# A nanobody on the helical face of YciE

The surface this nanobody covers on YciE, a ferritin-like metal-binding protein from Rhodothermales, is mostly helical. It offers a patch of small nonpolar side chains, bordered by charged and polar residues and by exposed backbone where one helix turns into the next.

Target sequence: MDRTSILNDYVTDMSAVEAHILAAVERQLASDDTARYPEAVSALTDLQSTLTKHVTALEAYNERTDGGGVKEALKEAVAGALGVAAGFYDQLRPTDKVSRMIRDAYTATSLAAISYHMLYTTALALKADDLAALALGNLSDLTDRIGQLSETVCTVVAAELTDEDKTIDPTAGADAVRATQAAWATMEETS

Starting nanobody: QVQLVESGGGSVQAGGSLRLSCAASGVTFRIYRMGWFRQAPGKQREFVAAIRWSTGSAYYADSVKGRFTITRDNAKNTMYLQMDSLKPEDTAVYYCNALIQITEYSSKLYWGQGTQVTVSS

A model of the two together, with the target as the first chain:
């Protein structure tokens, strides 16, 4: 298996992972429960836009490099790597709690992010500079979305509790967002 | 540019009725859903009602079920909220929002500027 085939297979797998997450996000946006929490809708539409951009760019990369059999490779990726992501979403209990939908989106997006670390390292090692740049840019986009989801879940939990039991601390959501931001900032400073 | 404009707010005595409108302009693709939220002074914004655009299926917060009715007019890209049996606790600024397709593959949530509803005892 030559270097181009190895890279095109990784790109195909990455496209399949993000397309699967995109389909799940679209189902979450279509849920009546999601309409109740605008911060969740905003985070999920930002994620939808990001995943759409990534799938388009990955498919364009394979077309430029004459990857061939992109459709057939996608079928094989679904049987292998995508089976993990699909199994993750399918094994989760159906939920009407939007905070759990945000948790699920965070988890799936984090899987995609770590997979981009793998793709970036592979592209760098094989001196595929344009793919390395693409992978790093897409990774950066996903880390932004992950940070956003980590804050959004705080807001949505507080809103859900308010809807269920109106005797909660009204500042809890905002306080949790600030604590989350501080925790993430500490990580950035130590790296 | 997508814009949402609310109208129909005002003052009314308890037990009275008001009808709010929200008109969407600049829509190139589809509207997926529109909804109403409200915020009373010193309180958090809360969900009131939403309508799925393709089917007209409506859903409501428990506090307004049976008193409020949400409808839409596809031809005018306009949503309505009929508010009956109004109570002083319904006093708030009412905001519409809409989840709108902005490209073939993406969507965005838009908000209106709000309209005041005041219900006197």
């Amino acid at each position: 298996m030559d270097r181009t085939s190895i890279l095109n297979d990784y790109v195909t797998d990455m496209s399949a992972v993000e397309a699967h997450i995109l389909a799940a996000v679209e189902r979450q946006l279509a849920s009546d429960d999601t309409a109740r929490y605008p911060e969740a809708v905003s985070a999920l539409t930002d994620l939808q836009s990001t995943l759409t951009k990534h799938v388009t760019a990955l498919e364009a990369y394979n077309e430029r490099t004459d990857g061939g059999g992109v459709k057939e490779a996608l079928k094989e990726a679904v049987a292998g790597a995508l089976g993990v992501a699909a199994g993750f979403y399918d094994q989760l209990r159906p939920t009407d709690k939007v905070s759990r939908m945000i948790r699920d989106a965070y988890t799936a997006t984090s899987l995609a992010a770590i997979s981009y670390h793998m793709l970036y390292t592979t592209a760098l090692a094989l001196k595929a500079d344009d793919l390395a740049a693409l992978a790093l840019g897409n990774l950066s986009d996903l880390t932004d979305r992950i940070g956003q989801l980590s804050e959004t879940v705080c807001t949505v939990v507080a809103a859900e509790l308010t809807d269920e039991d109106k005797t909660i601390d009204p500042t809890a959501g905002a306080d949790a967002v600030r604590a989350t931001q501080a925790a993430w900032a500490t990580m950035e400073e130590t790296s | 540019q997508v814009q949402l404009v609310e109208s129909g707010g005002g003052s009314v005595q308890a037990g009275g009725s008001l009808r709010l409108s929200c008109a969407a302009s600049g829509v190139t693709f589809r509207i997926y859903r529109m909804g109403w939220f409200r915020q009373a002074p010193g309180k958090q914004r809360e969900f009131v009602a939403a309508i799925r655009w393709s089917t007209g299926s409506a859903y409501y917060a428990d506090s307004v079920k049976g008193r409020f009715t949400i409808t839409r007019d596809n031809a005018k890209n306009t949503m309505y909220l009929q508010m009956d049996s109004l109570k002083p606790e319904d006093t708030a600024v009412y905001y519409c929002n809409a989840l709108i397709q902005i490209t073939e593959y993406s969507s965005k949530l838009y908000w209106g500027q709000g309209t005041q509803v005041t219900v006197s005892s």

Residues are numbered sequentially along each chain, not by an antibody scheme. All structures and effects on binding described here are computed, not measured. Each variant is made from the current lead and compared with it, beginning with the starting nanobody.

## The turn near target D32 and the nonpolar patch

R52->F, in CDR2, ranks far worse than the starting design. The arginine forms a salt bridge with target D32, and with phenylalanine the nanobody has no reliable placement on the target. An aromatic ring supplies neither charge nor hydrogen-bond donors, which probably makes it a poor partner for this polar turn.

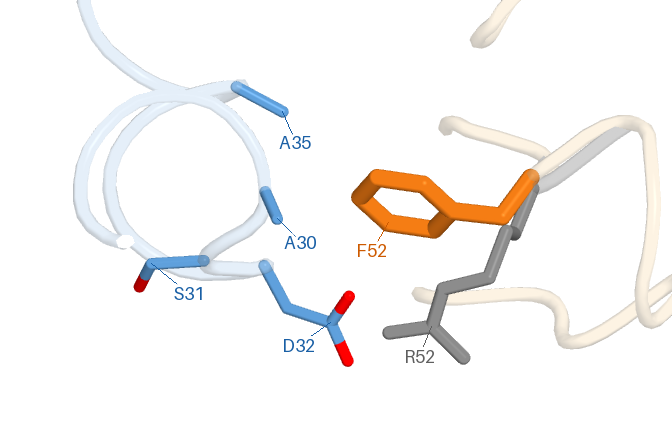
R52->F laid onto the earlier design's pose, with the old side chain in gray, the new one in orange and target A30, S31, D32 and A35 in blue. Here and below, any dashes link polar atoms that lie close in one sampled model; the text counts only contacts that most of the models share.

L109->E, in CDR3, is predicted to destabilize the complex greatly. The leucine rests against target P38 and V41 in the nonpolar patch, whereas the variant yields no dependable complex. A likely reason is the cost of stripping water from a carboxylate and setting it against hydrocarbon.

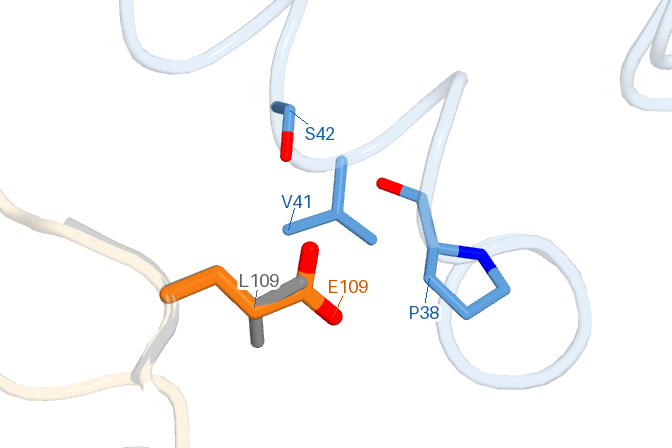
L109->E laid onto the earlier pose, beside target P38, V41 and S42.

The calculation strongly disfavors L99->T, also in CDR3. Binder L99 only grazes target L29, V41 and T45, yet the smaller, more polar threonine leaves the binding mode unresolved. Such light contacts do not explain so large an effect.

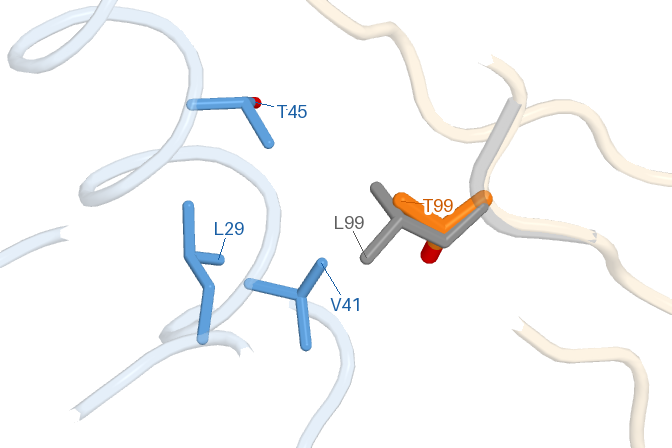
L99->T superimposed on the earlier pose, near target L29, V41 and T45.

Together, L99->F and Y105->H rank far worse. Phenylalanine adds a rigid ring where leucine just reaches the target. Histidine replaces a tyrosine that lies against target T52 and hydrogen-bonds to it through its own backbone. No trustworthy pose results, and the effects of the two changes cannot be separated.

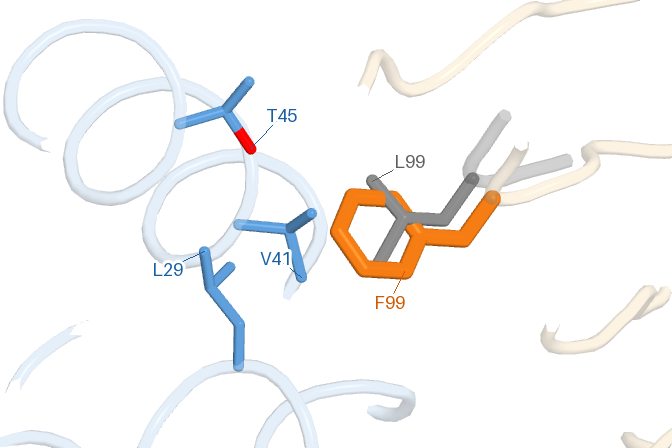
L99->F with target L29, V41 and T45.

With R33->K in CDR1, the nanobody is predicted to bind much more weakly. The arginine hydrogen-bonds to the backbone of target L29 and leans on target A35, while the lysine variant cannot be placed with confidence. Positive charge alone appears insufficient, so the reach or shape of the guanidinium group may matter in this pose.

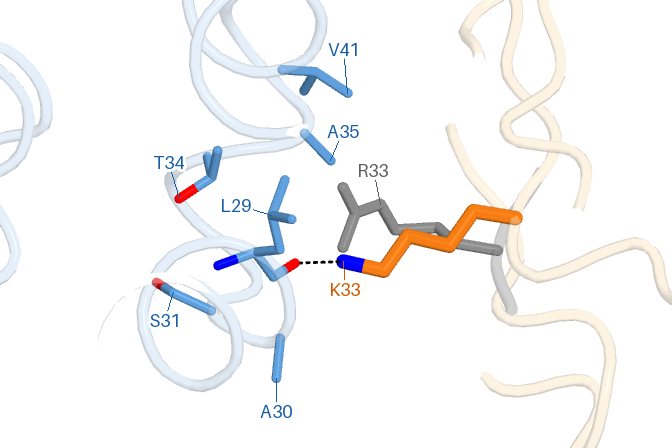
R33->K among target L29, A30, S31, T34, A35 and V41.

## CDR3 along the target helix

Y105->L is strongly disfavored by the calculation. The tyrosine sits against target T52, but the leucine variant has no settled position on YciE. Leucine could in principle make the same backbone hydrogen bond, which suggests that the tyrosine side chain matters, either for packing or for the shape of the loop.

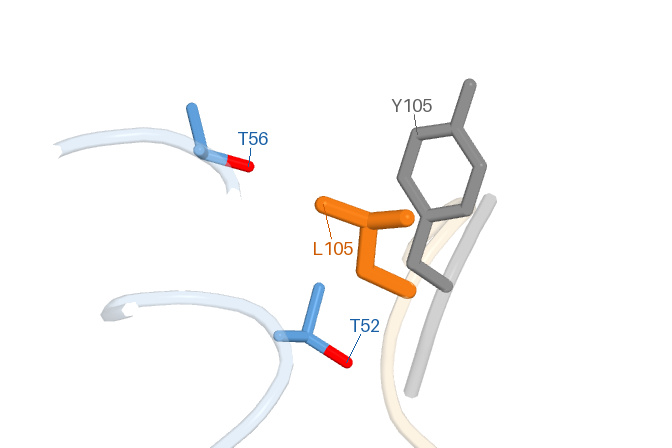
Y105->L laid onto the earlier pose, beside target T52 and T56.

L99->G ranks far worse than the current lead. It removes the side chain that brushes target L29, V41 and T45, and no reliable complex emerges. Glycine may leave a gap or make CDR3 too flexible, though the contacts establish neither.

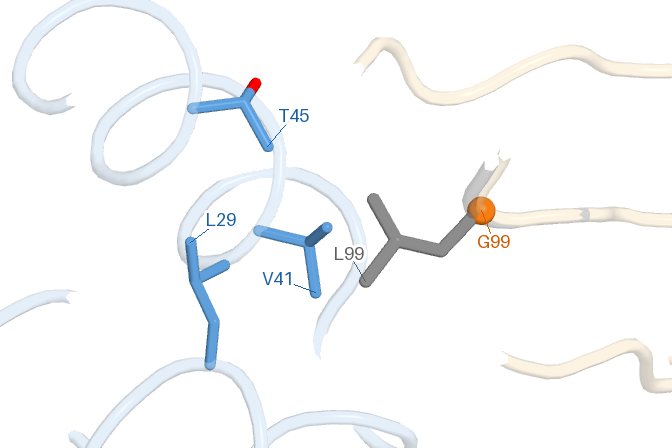
L99->G overlaid on the earlier pose, with target L29, V41 and T45.

Pairing L99->T with S107->N is predicted to destabilize the complex severely. Binder S107 hydrogen-bonds to target Q48 through both side chain and backbone, but the variant's pose is too uncertain to show what asparagine does. Since L99->T is strongly disfavored alone, the result shows only that S107->N does not rescue it.

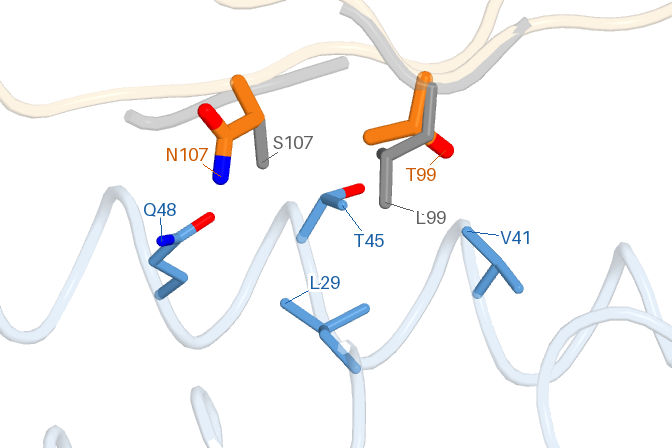
S107->N and L99->T laid onto the earlier pose, with target L29, V41, T45 and Q48.

Much weaker binding is predicted for L109->W. Leucine's fit against target P38 and V41 gives way to an undefined binding mode. Tryptophan is largely nonpolar too, so its bulk is the likelier problem. The starting design remains the current lead.

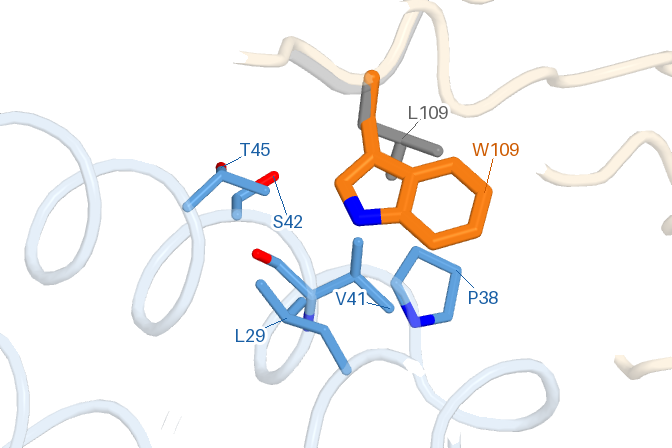
L109->W superimposed on the earlier pose, near target L29, P38, V41, S42 and T45.

## Around target A35 and P38

R33->Q combined with the framework change Y59->H ranks better, and this variant becomes the current lead. Glutamine keeps the contact with target A35 and hydrogen-bonds to its backbone, where arginine bonds to the backbone of target L29. Histidine lies against target D32 and A35, as tyrosine does.

The pose also shifts. Binder Y32 now meets target T45, binder R52 gains a hydrogen bond to the backbone of target L29, and binder Q44 trades a bond to the backbone of target P170 for one to target T162. Binder F37 loses contact with target R36, and binder R45 loses its salt bridge with target E39. The gain may come from this reseating as a whole, and neither change can be credited alone.

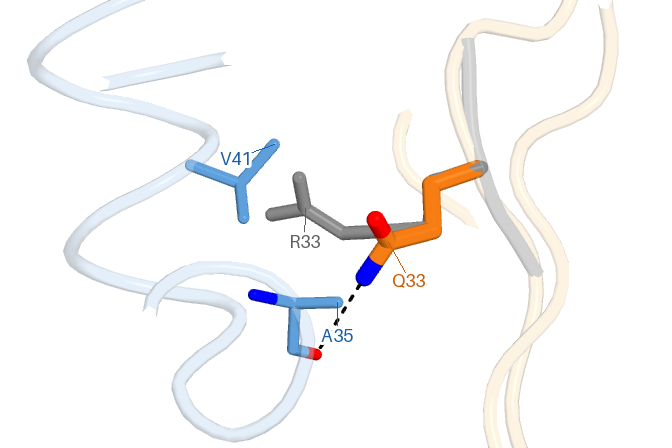
R33->Q with the old binder laid onto the new pose, beside target A35 and V41.

On this lead, R52->E is predicted to destabilize the complex greatly. The arginine here hydrogen-bonds to the backbone of target L29 and S31, whereas glutamate finds no lasting contact. The pose moves, and binder Q33 no longer rests on target A35. Glutamate cannot donate hydrogen bonds to backbone carbonyls and may be repelled by target D32. Like the phenylalanine result, this points to a preference for a positively charged donor.

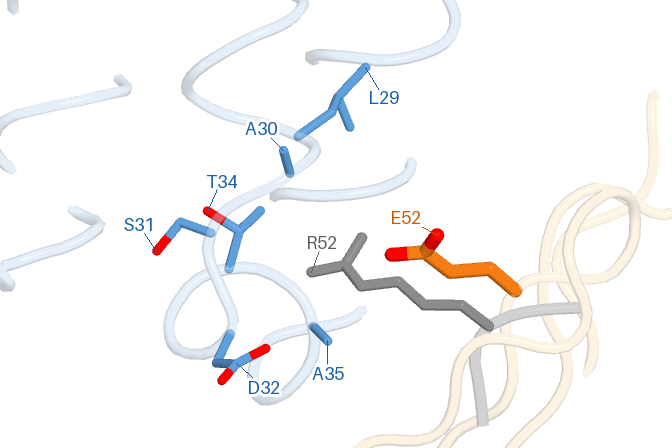
R52->E with target L29, A30, S31, D32, T34 and A35.

L109->Q ranks far worse. In the current lead, leucine sits against target P38 and E39. Glutamine keeps the P38 contact and adds a hydrogen bond to that residue's backbone. Elsewhere, binder F47 and L99 gain contacts with target A35 and T45 respectively, and binder H59 hydrogen-bonds to target D32.

However, binder Q33 loses both its bond and its packing with target A35, and binder R52 loses its bond to target L29. These losses plausibly outweigh the gains, so a new hydrogen bond should be judged alongside what happens across the interface.

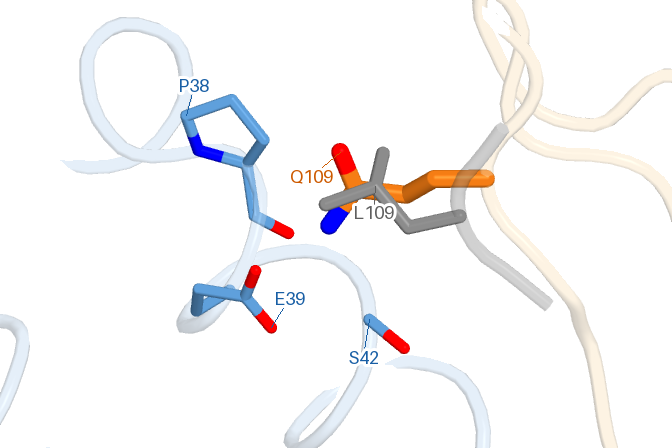
L109->Q beside target P38, E39 and S42.

## CDR3 around target S42 and D46

S106->R is predicted to bind more tightly and is carried into the current lead. Serine scarcely reaches target D46, while the longer arginine forms a salt bridge with it and lies against target R145. That brings two positive charges close together, but arginines can stack, and the nearby carboxylate probably offsets the repulsion.

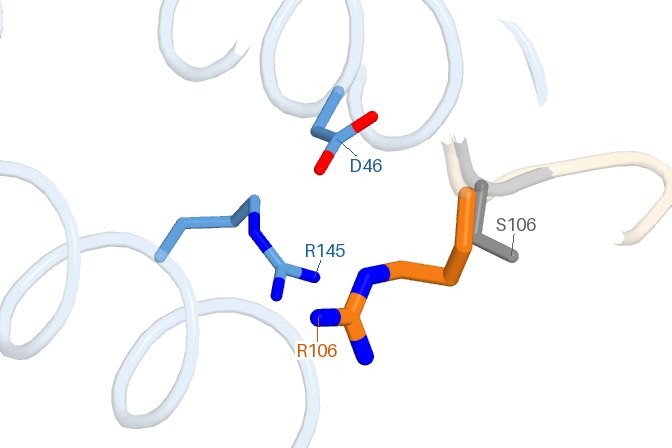
S106->R with target D46 and R145.

L99->N leaves the ranking essentially unchanged and is not kept. Leucine in this lead contacts target V41 and S42. Asparagine still touches V41 and hydrogen-bonds to target S42 and the backbone of target P38, while binder N97 gains a contact with P38. The new bonds may roughly repay the cost of burying an amide.

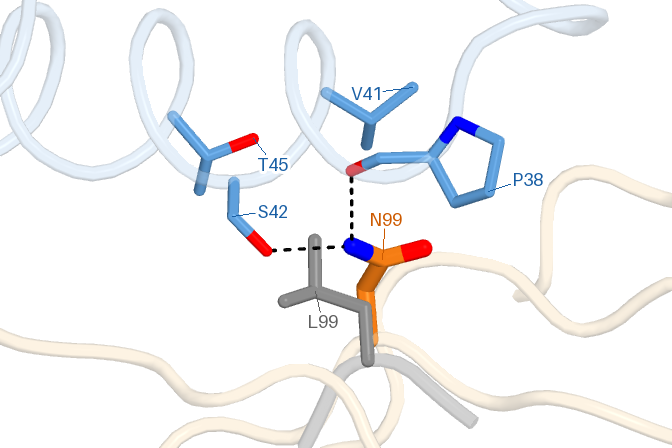
L99->N among target P38, V41, S42 and T45.

The combination of L99->Y and R106->K is strongly disfavored by the calculation. Tyrosine puts a large ring where leucine meets target V41 and S42, and lysine keeps the charge but lacks the flat group that arginine offers target D46 and R145. No credible pose remains. Crowding at binder position 99 is plausible, but either change could be responsible.

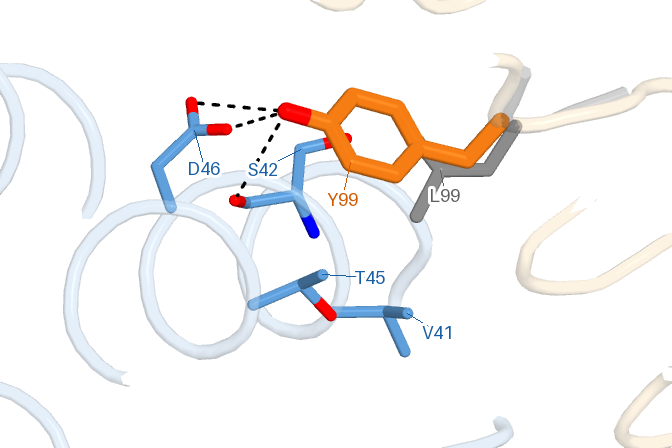
L99->Y with target V41, S42, T45 and D46.

A variant carrying Q33->A and R106->T is predicted to bind far more weakly. Alanine keeps no consistent contact in place of glutamine's hold on target A35, and threonine only skims target D46, without the salt bridge. As the pose shifts, binder R52 loses its bond to the backbone of target S31, and binder L109 parts from target E39. Both shorter side chains probably lack the necessary reach, though their shares of the loss are unknown.

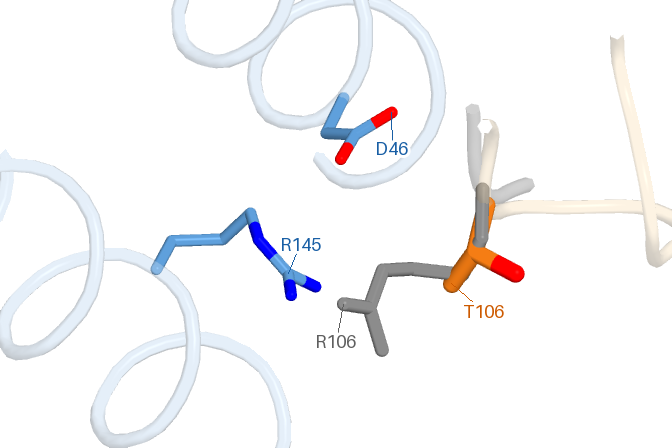
R106->T beside target D46 and R145.

L99->V is predicted to stabilize the complex and is kept. Valine retains the contacts with target V41 and S42 and adds target P38. Binder N97 also meets P38, and binder S107 gains a hydrogen bond to the backbone of target S42. A compact nonpolar side chain may let CDR3 settle closer to the helix. The similarly shaped threonine is disfavored in the starting design, but both polarity and background differ, so the two are not directly comparable.

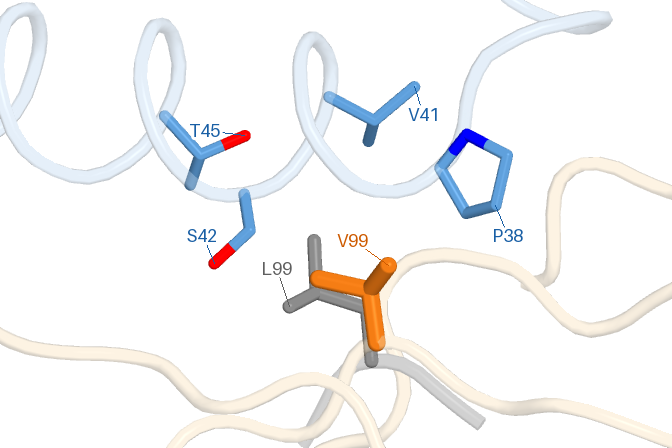
L99->V among target P38, V41, S42 and T45.

## The interface as a whole

The best design carries R33->Q, Y59->H, L99->V and S106->R. It ranks far better than the starting nanobody, and its interface is predicted with confidence.

Final nanobody: QVQLVESGGGSVQAGGSLRLSCAASGVTFRIYQMGWFRQAPGKQREFVAAIRWSTGSAHYADSVKGRFTITRDNAKNTMYLQMDSLKPEDTAVYYCNAVIQITEYRSKLYWGQGTQVTVSS

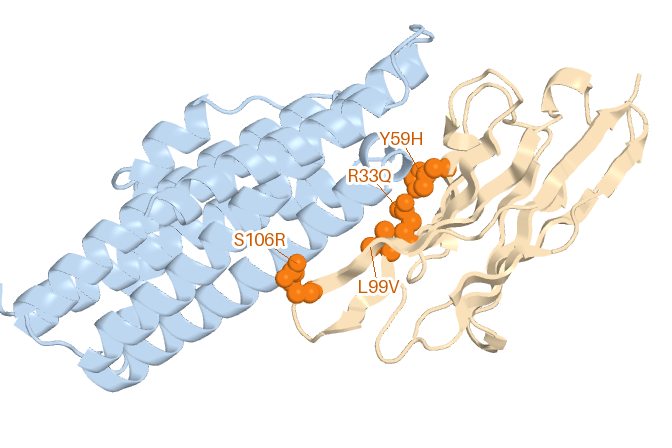
The whole final complex, with the target in pale blue, the binder in pale orange and the side chains that differ from the start as orange spheres.

At the center of the site, the predictions favor modestly sized nonpolar side chains over the patch around target P38 and V41. Binder V99 and L109 provide them, supported by F37 and N97. Leucine is preferred at position 109 over glutamate, glutamine and tryptophan. In the shifted pose, position 99 favors valine and tolerates asparagine.

Toward target L29 through A35, the predictions favor side chains that can hydrogen-bond to exposed backbone. Binder R52 and Q33 do this, with Q33 favored as part of a pair with H59. Along the helix, they favor a long, positively charged side chain at binder position 106, where arginine reaches target D46. Nearby, binder S107 hydrogen-bonds to target S42 and D46, and binder Y105 lies against target S49 and K53. Binder framework residue Q44 adds bonds to target T162, K166 and I168, although no variant tests its importance.

The changes to avoid in the binder, by these predictions, are an acidic or aromatic residue at 52, a polar or bulky one at 109, and shortening 33 and 106 together. Lysine at 33, glycine or threonine at 99 and leucine at 105 are disfavored in the starting design. Aromatic residues at 99 are also suspect, though they appear only alongside other changes.